The binder, a nanobody, covers a patch of strands and adjoining loops on a DUF5018 domain-containing protein from Echinicola. This surface mixes acidic side chains with hydrophobic ones and exposed backbone.

Target sequence: MLLSACLQSGLEELPAFEEADITNFRFEYRWINEEGNYPQLNVQGLETLTEVDATSGTVTCVVKVPNASQDFPESIRSQVALSELVGFADISNASTIQPTDGAPVLGQLADFSQGPYEYEITAANGNKKVWILEIAGFEK

Starting nanobody: EVQLVESGGGLVQAGGSLRLSCAASGSISGIKGMGWYRQAPGKQRVVVASIYVDGRIIYSNSVKGRFTISRDNAKNTVYLQMNSLKPEDTAVYYCWLYLPGRGNYWGQGTQVTVSS

Nothing here is measured: every structure and effect comes from computational prediction. Residues are numbered sequentially along each chain, not by an antibody scheme. Each trial edits the baseline, the best design so far, and only edits that improve on it are carried forward.

## Trial 1

What does R56T do in the binder's CDR2 loop?

Prediction: Predicted affinity decreases sharply. Arg56 hydrogen-bonds to the backbone of target Gly57 and Val130 and rests against Ile132. Threonine is probably too short to reach them, and the variant cannot be placed confidently.

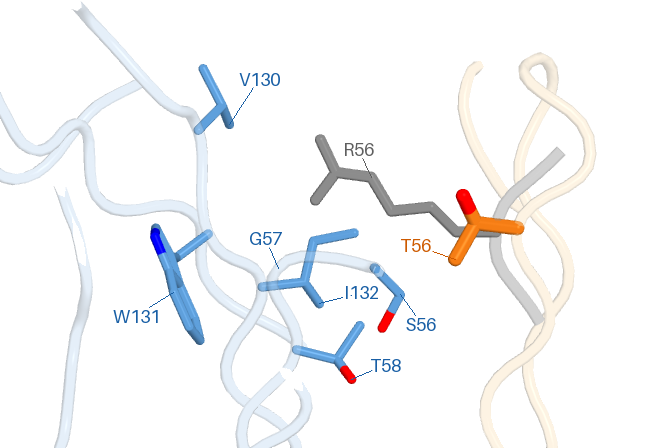
R56T overlaid on the baseline pose, with the old side chain gray, the new one orange and target residues, including Gly57, Val130 and Ile132, blue. Here and below, any dashes link polar atoms that lie close in one sampled model; some don't hold up in repeat predictions, and the text doesn't count them.

## Trial 2

How does S50L, also in CDR2, fare?

Prediction: The predicted effect is strongly negative. Binder Ser50 hydrogen-bonds to target Glu134. Leucine has no hydroxyl and may crowd the acid, though its placement is uncertain.

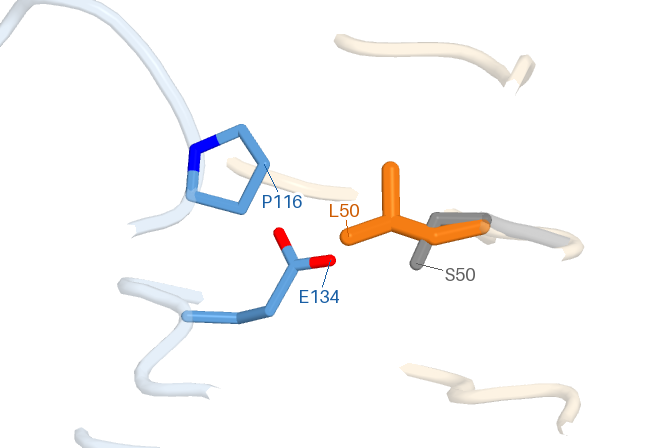
S50L overlaid on the baseline pose beside target Pro116 and Glu134.

## Trial 3

What if Y52H changes the ring at this CDR2 position?

Prediction: Predicted affinity decreases. Binder Tyr52 lies against target Ile132 and hydrogen-bonds to Glu134. Histidine yields no reliable complex; its smaller, more polar ring may cover the isoleucine less well.

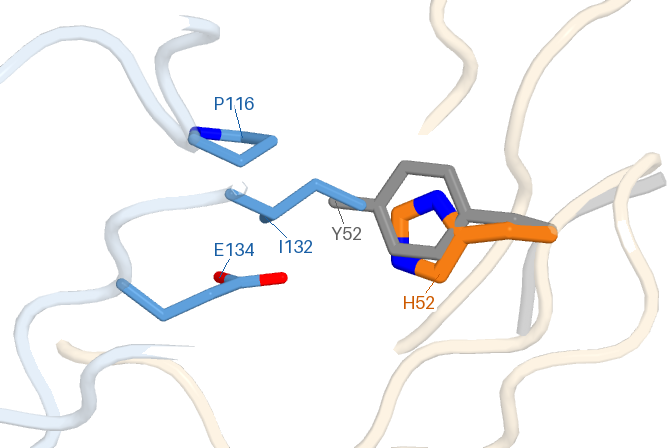
Y52H on the baseline pose, with target Pro116, Ile132 and Glu134.

## Trial 4

What follows from R56Q in CDR2?

Prediction: A large decrease in predicted affinity follows, with no dependable pose. Glutamine can donate hydrogen bonds, but it is neutral and shorter than arginine, so it plausibly engages the backbone of target Gly57 and Val130 poorly.

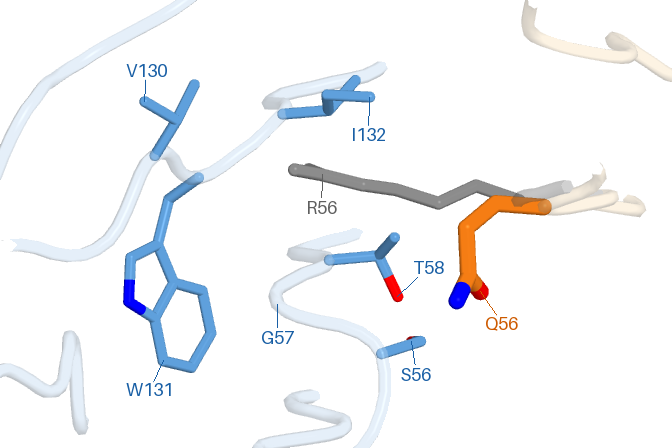
R56Q on the baseline pose, near target Gly57, Val130 and Ile132.

## Trial 5

How does the binder respond to N104G in CDR3?

Prediction: The predicted effect is negative. Asn104 hydrogen-bonds to the backbone of target Gln114. Glycine removes the amide and may loosen the loop; the resulting contacts are uncertain.

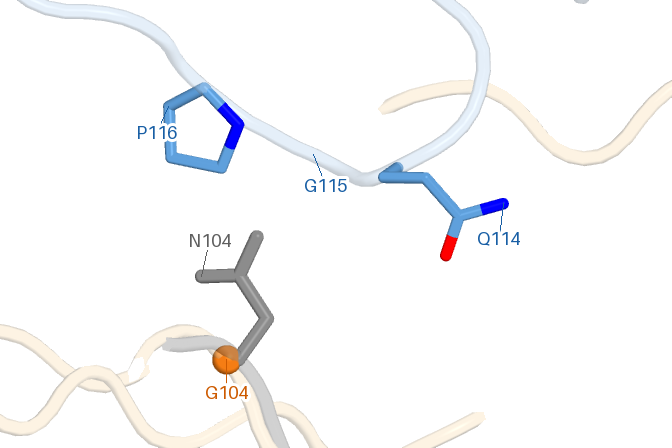
N104G overlaid on the baseline pose beside target Gln114, Gly115 and Pro116.

## Trial 6

What does Y59N do in CDR2?

Prediction: Predicted affinity is essentially unchanged. Neither tyrosine nor asparagine keeps a lasting contact with the target here, which probably explains the tolerance. The baseline retains Tyr59.

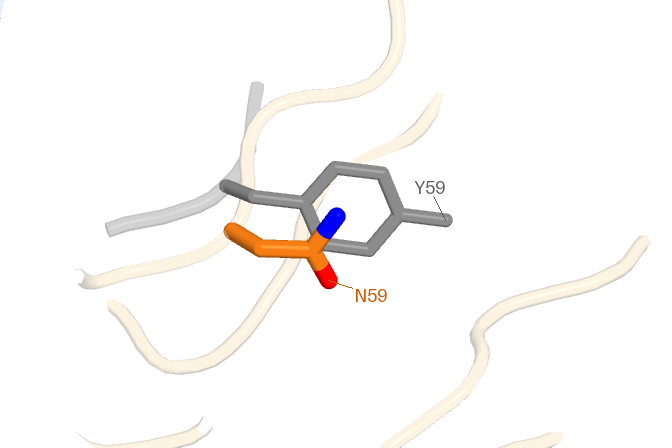
Y59N, with no target residue close enough to be drawn.

## Trial 7

What happens with Y52V in CDR2?

Prediction: Predicted affinity decreases greatly, and the binder's placement becomes unclear. Valine is hydrophobic, but its short branches probably cannot replace the broad face that tyrosine presents to target Ile132.

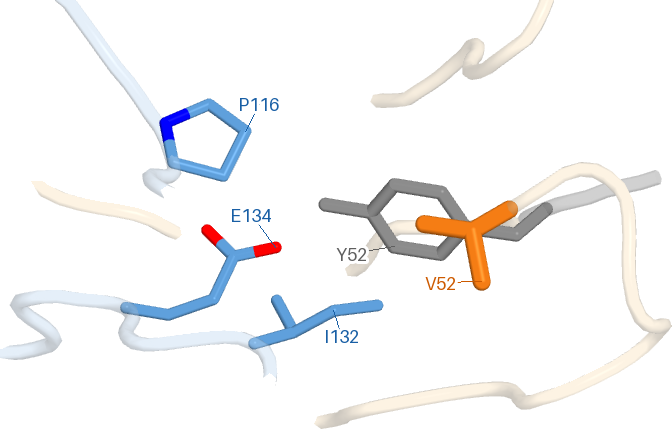
Y52V on the baseline pose, with target Pro116, Ile132 and Glu134.

## Trial 8

What if S50R adds a positive charge to CDR2?

Prediction: The predicted effect is strongly negative. Arginine could in principle pair with target Glu134, serine's hydrogen-bond partner, yet no trustworthy arrangement emerges. Together with leucine, this suggests room for only a small side chain.

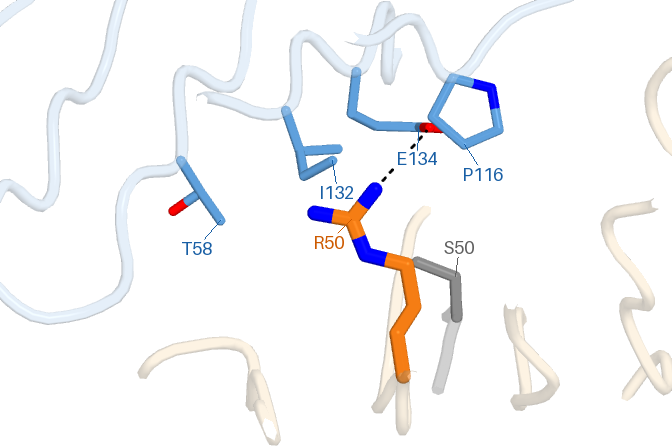
S50R among target Thr58, Pro116, Ile132 and Glu134.

## Trial 9

How does R56K in CDR2 compare with the baseline?

Prediction: Predicted affinity decreases, though less than with threonine or glutamine. The pose is uncertain. Keeping the charge may help, but lysine lacks the branched guanidinium group with which arginine can bridge target Gly57 and Val130.

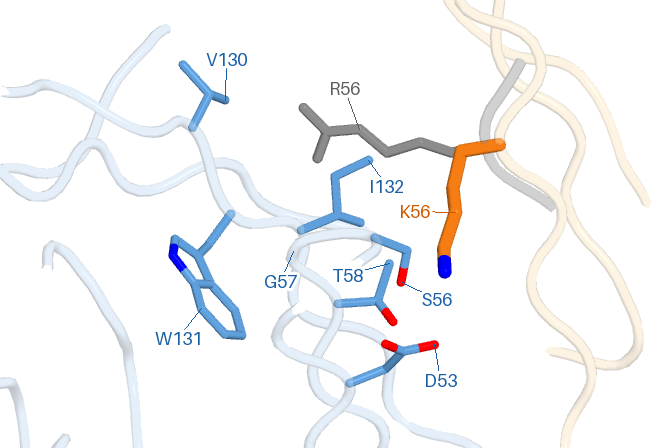
R56K on the baseline pose, near target Asp53, Gly57, Val130 and Ile132.

## Trial 10

What comes of G101A in CDR3?

Prediction: The predicted effect is about neutral. The backbone of binder Gly101 hydrogen-bonds to target Asp101, whereas alanine makes no persistent contact, so that bond seems to contribute little. Glycine stays in the baseline.

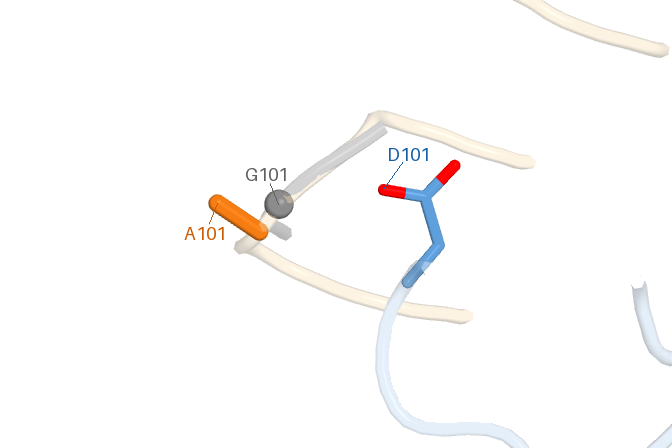
G101A beside target Asp101.

## Trial 11

What does N104D do in CDR3?

Prediction: Predicted affinity decreases steeply, leaving no reliable pose. Aspartate resembles asparagine in shape but cannot donate a side-chain hydrogen bond to the backbone of target Gln114. Its negative charge may explain why it costs more than glycine.

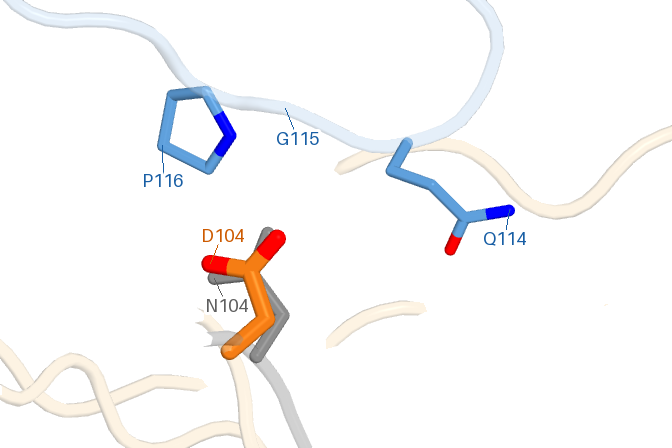
N104D beside target Gln114, Gly115 and Pro116.

## Trial 12

How does Y52M in CDR2 turn out?

Prediction: Its predicted effect is strongly negative, and the new contacts cannot be assigned with confidence. Methionine is long and hydrophobic but flexible, suggesting that the surface around target Ile132 prefers a rigid, flat partner.

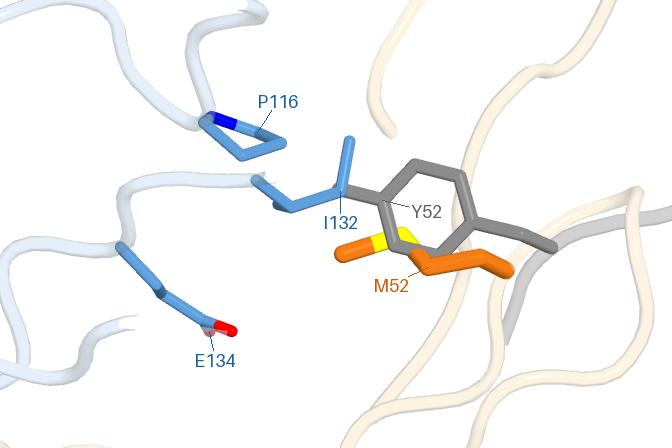
Y52M with target Pro116, Ile132 and Glu134.

## Trial 13

What about Y52N at the same position?

Prediction: There is a large decrease in predicted affinity, with an ill-defined complex. Asparagine could offer target Glu134 a hydrogen bond, as tyrosine does, but probably supplies too little surface to cover Ile132.

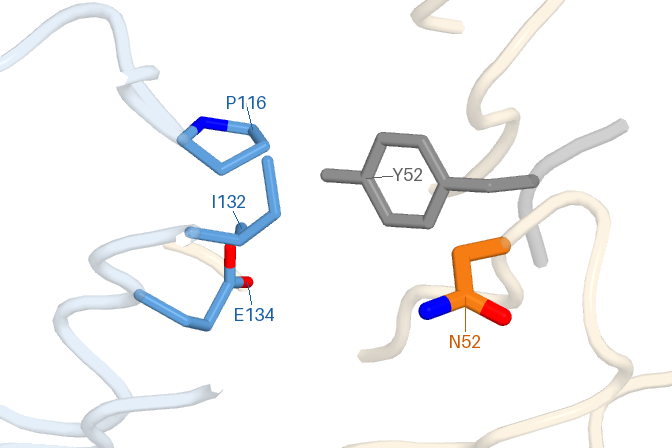
Y52N with target Pro116, Ile132 and Glu134.

## Trial 14

What if R56Y brings another aromatic ring into CDR2?

Prediction: The predicted effect is heavily negative, and the binder has no settled position. Bulk alone apparently cannot replace arginine's charge and hydrogen bonds to the backbone of target Gly57 and Val130.

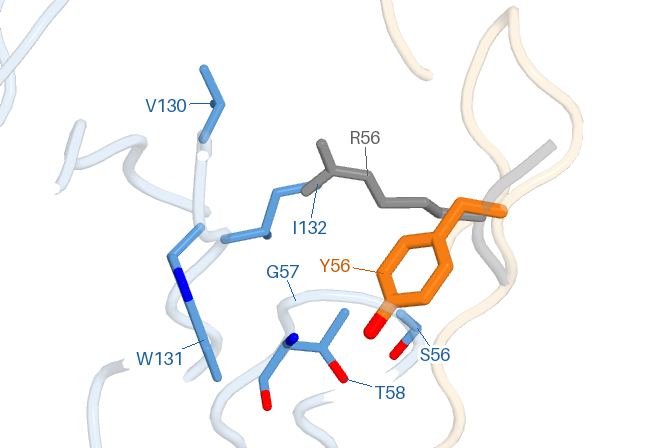
R56Y on the baseline pose, near target Gly57, Val130 and Ile132.

## Trial 15

How does R56G in CDR2 fare?

Prediction: Predicted affinity decreases sharply. Glycine leaves no side chain to reach the target backbone or lean on Ile132, which likely explains why the complex becomes uncertain.

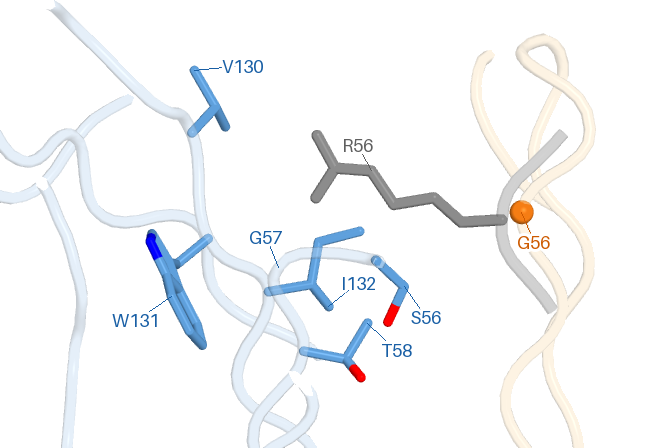
R56G on the baseline pose, near target Gly57, Val130 and Ile132.

## Trial 16

What follows from P100L in CDR3?

Prediction: The predicted effect is negative. Binder Pro100 only grazes target Asp101, and the leucine variant has no dependable pose, so contacts do not explain the result. Proline may help hold the loop's shape.

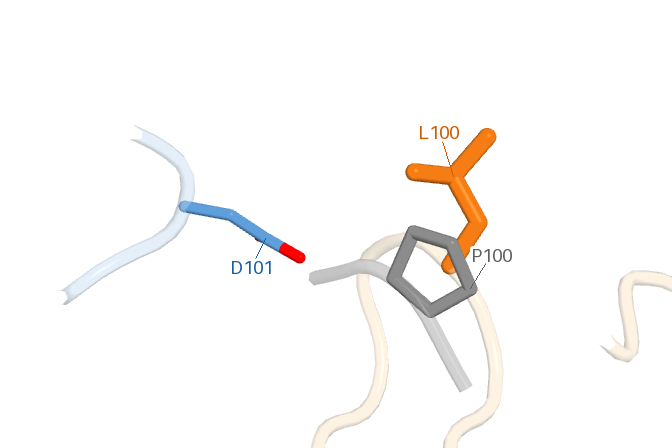
P100L overlaid on the baseline pose beside target Asp101.

## Trial 17

What does Y98K do in CDR3?

Prediction: Predicted affinity increases. Binder Tyr98 hydrogen-bonds to target Asp101 and lies against both it and Glu118. Lysine instead forms a salt bridge with Asp101, and its charge plausibly suits this acidic patch better.

Elsewhere, binder Lys32 gains a salt bridge to target Asp101 and binder Arg45 a hydrogen bond to target Gln114, while binder Trp106 loses touch with target Gly115. Y98K joins the baseline.

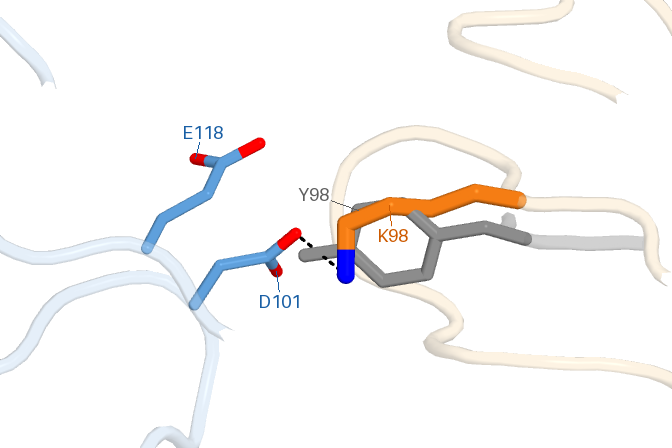
Y98K beside target Asp101 and Glu118.

## Trial 18

What happens with Y52W in CDR2, on the baseline carrying Y98K?

Prediction: The predicted effect is strongly positive. Tryptophan keeps tyrosine's contact with target Ile132 and extends across Pro116 and Glu118, giving up the hydrogen bond to Glu134. Binder Trp106 also regains contact with target Gly115. Considered alongside histidine, valine, methionine and asparagine, this suggests that a broad aromatic face matters more here than the hydrogen bond. Y52W is kept.

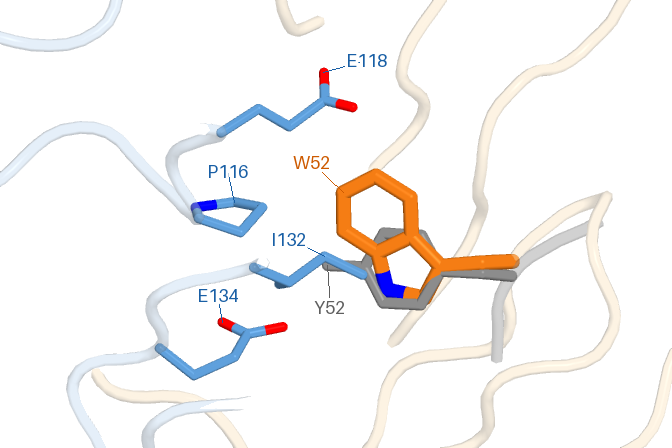
Y52W with target Pro116, Glu118, Ile132 and Glu134.

## The resulting design

The best design is Y52W+Y98K, with a confidently modelled interface and a large increase in predicted affinity over the start.

Final sequence: EVQLVESGGGLVQAGGSLRLSCAASGSISGIKGMGWYRQAPGKQRVVVASIWVDGRIIYSNSVKGRFTISRDNAKNTVYLQMNSLKPEDTAVYYCWLKLPGRGNYWGQGTQVTVSS

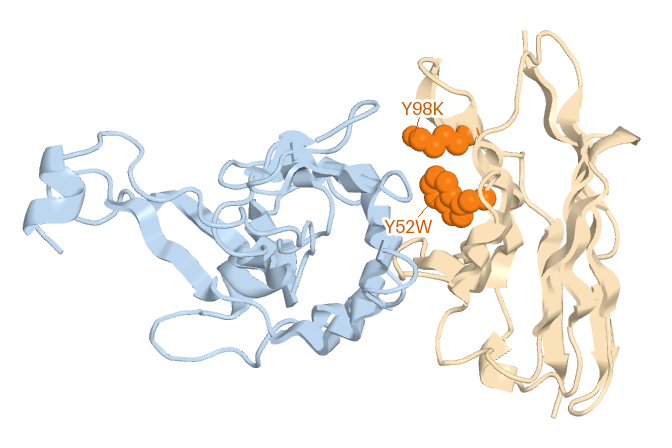
The whole final complex, target pale blue and binder pale orange, with the side chains changed by Y52W+Y98K as orange spheres.

## What does this target want from a binder?

In CDR2, the predictions favor a large aromatic at position 52 to cover target Pro116, Glu118 and Ile132, a small hydrogen-bonding serine at 50 facing target Glu134, and arginine at 56 to reach the target's exposed backbone. Opposite target Asp101 and Glu118 they favor positive charge. In the final model, binder Lys32 in CDR1 pairs with both acids, while Lys98 rests against Asp101 and now forms its salt bridge with Glu118. At binder position 104, asparagine is favored as a partner for the backbone of target Gln114.

Other modelled contacts remain untested by edits. Binder Tyr37 hydrogen-bonds to target Glu134, binder Val47 pairs backbone to backbone with target Ile135, and binder Lys64 forms a salt bridge with target Glu51. Binder Gln44, Val46, Ile58, Trp96 and Trp106 add packing.

The predictions argue against bulk at binder position 50, smaller or nonaromatic residues at 52, replacing Arg56 even with lysine, leucine at 100, and glycine or aspartate at 104. Positions 59 and 101 tolerate the edits tried, without predicted gain.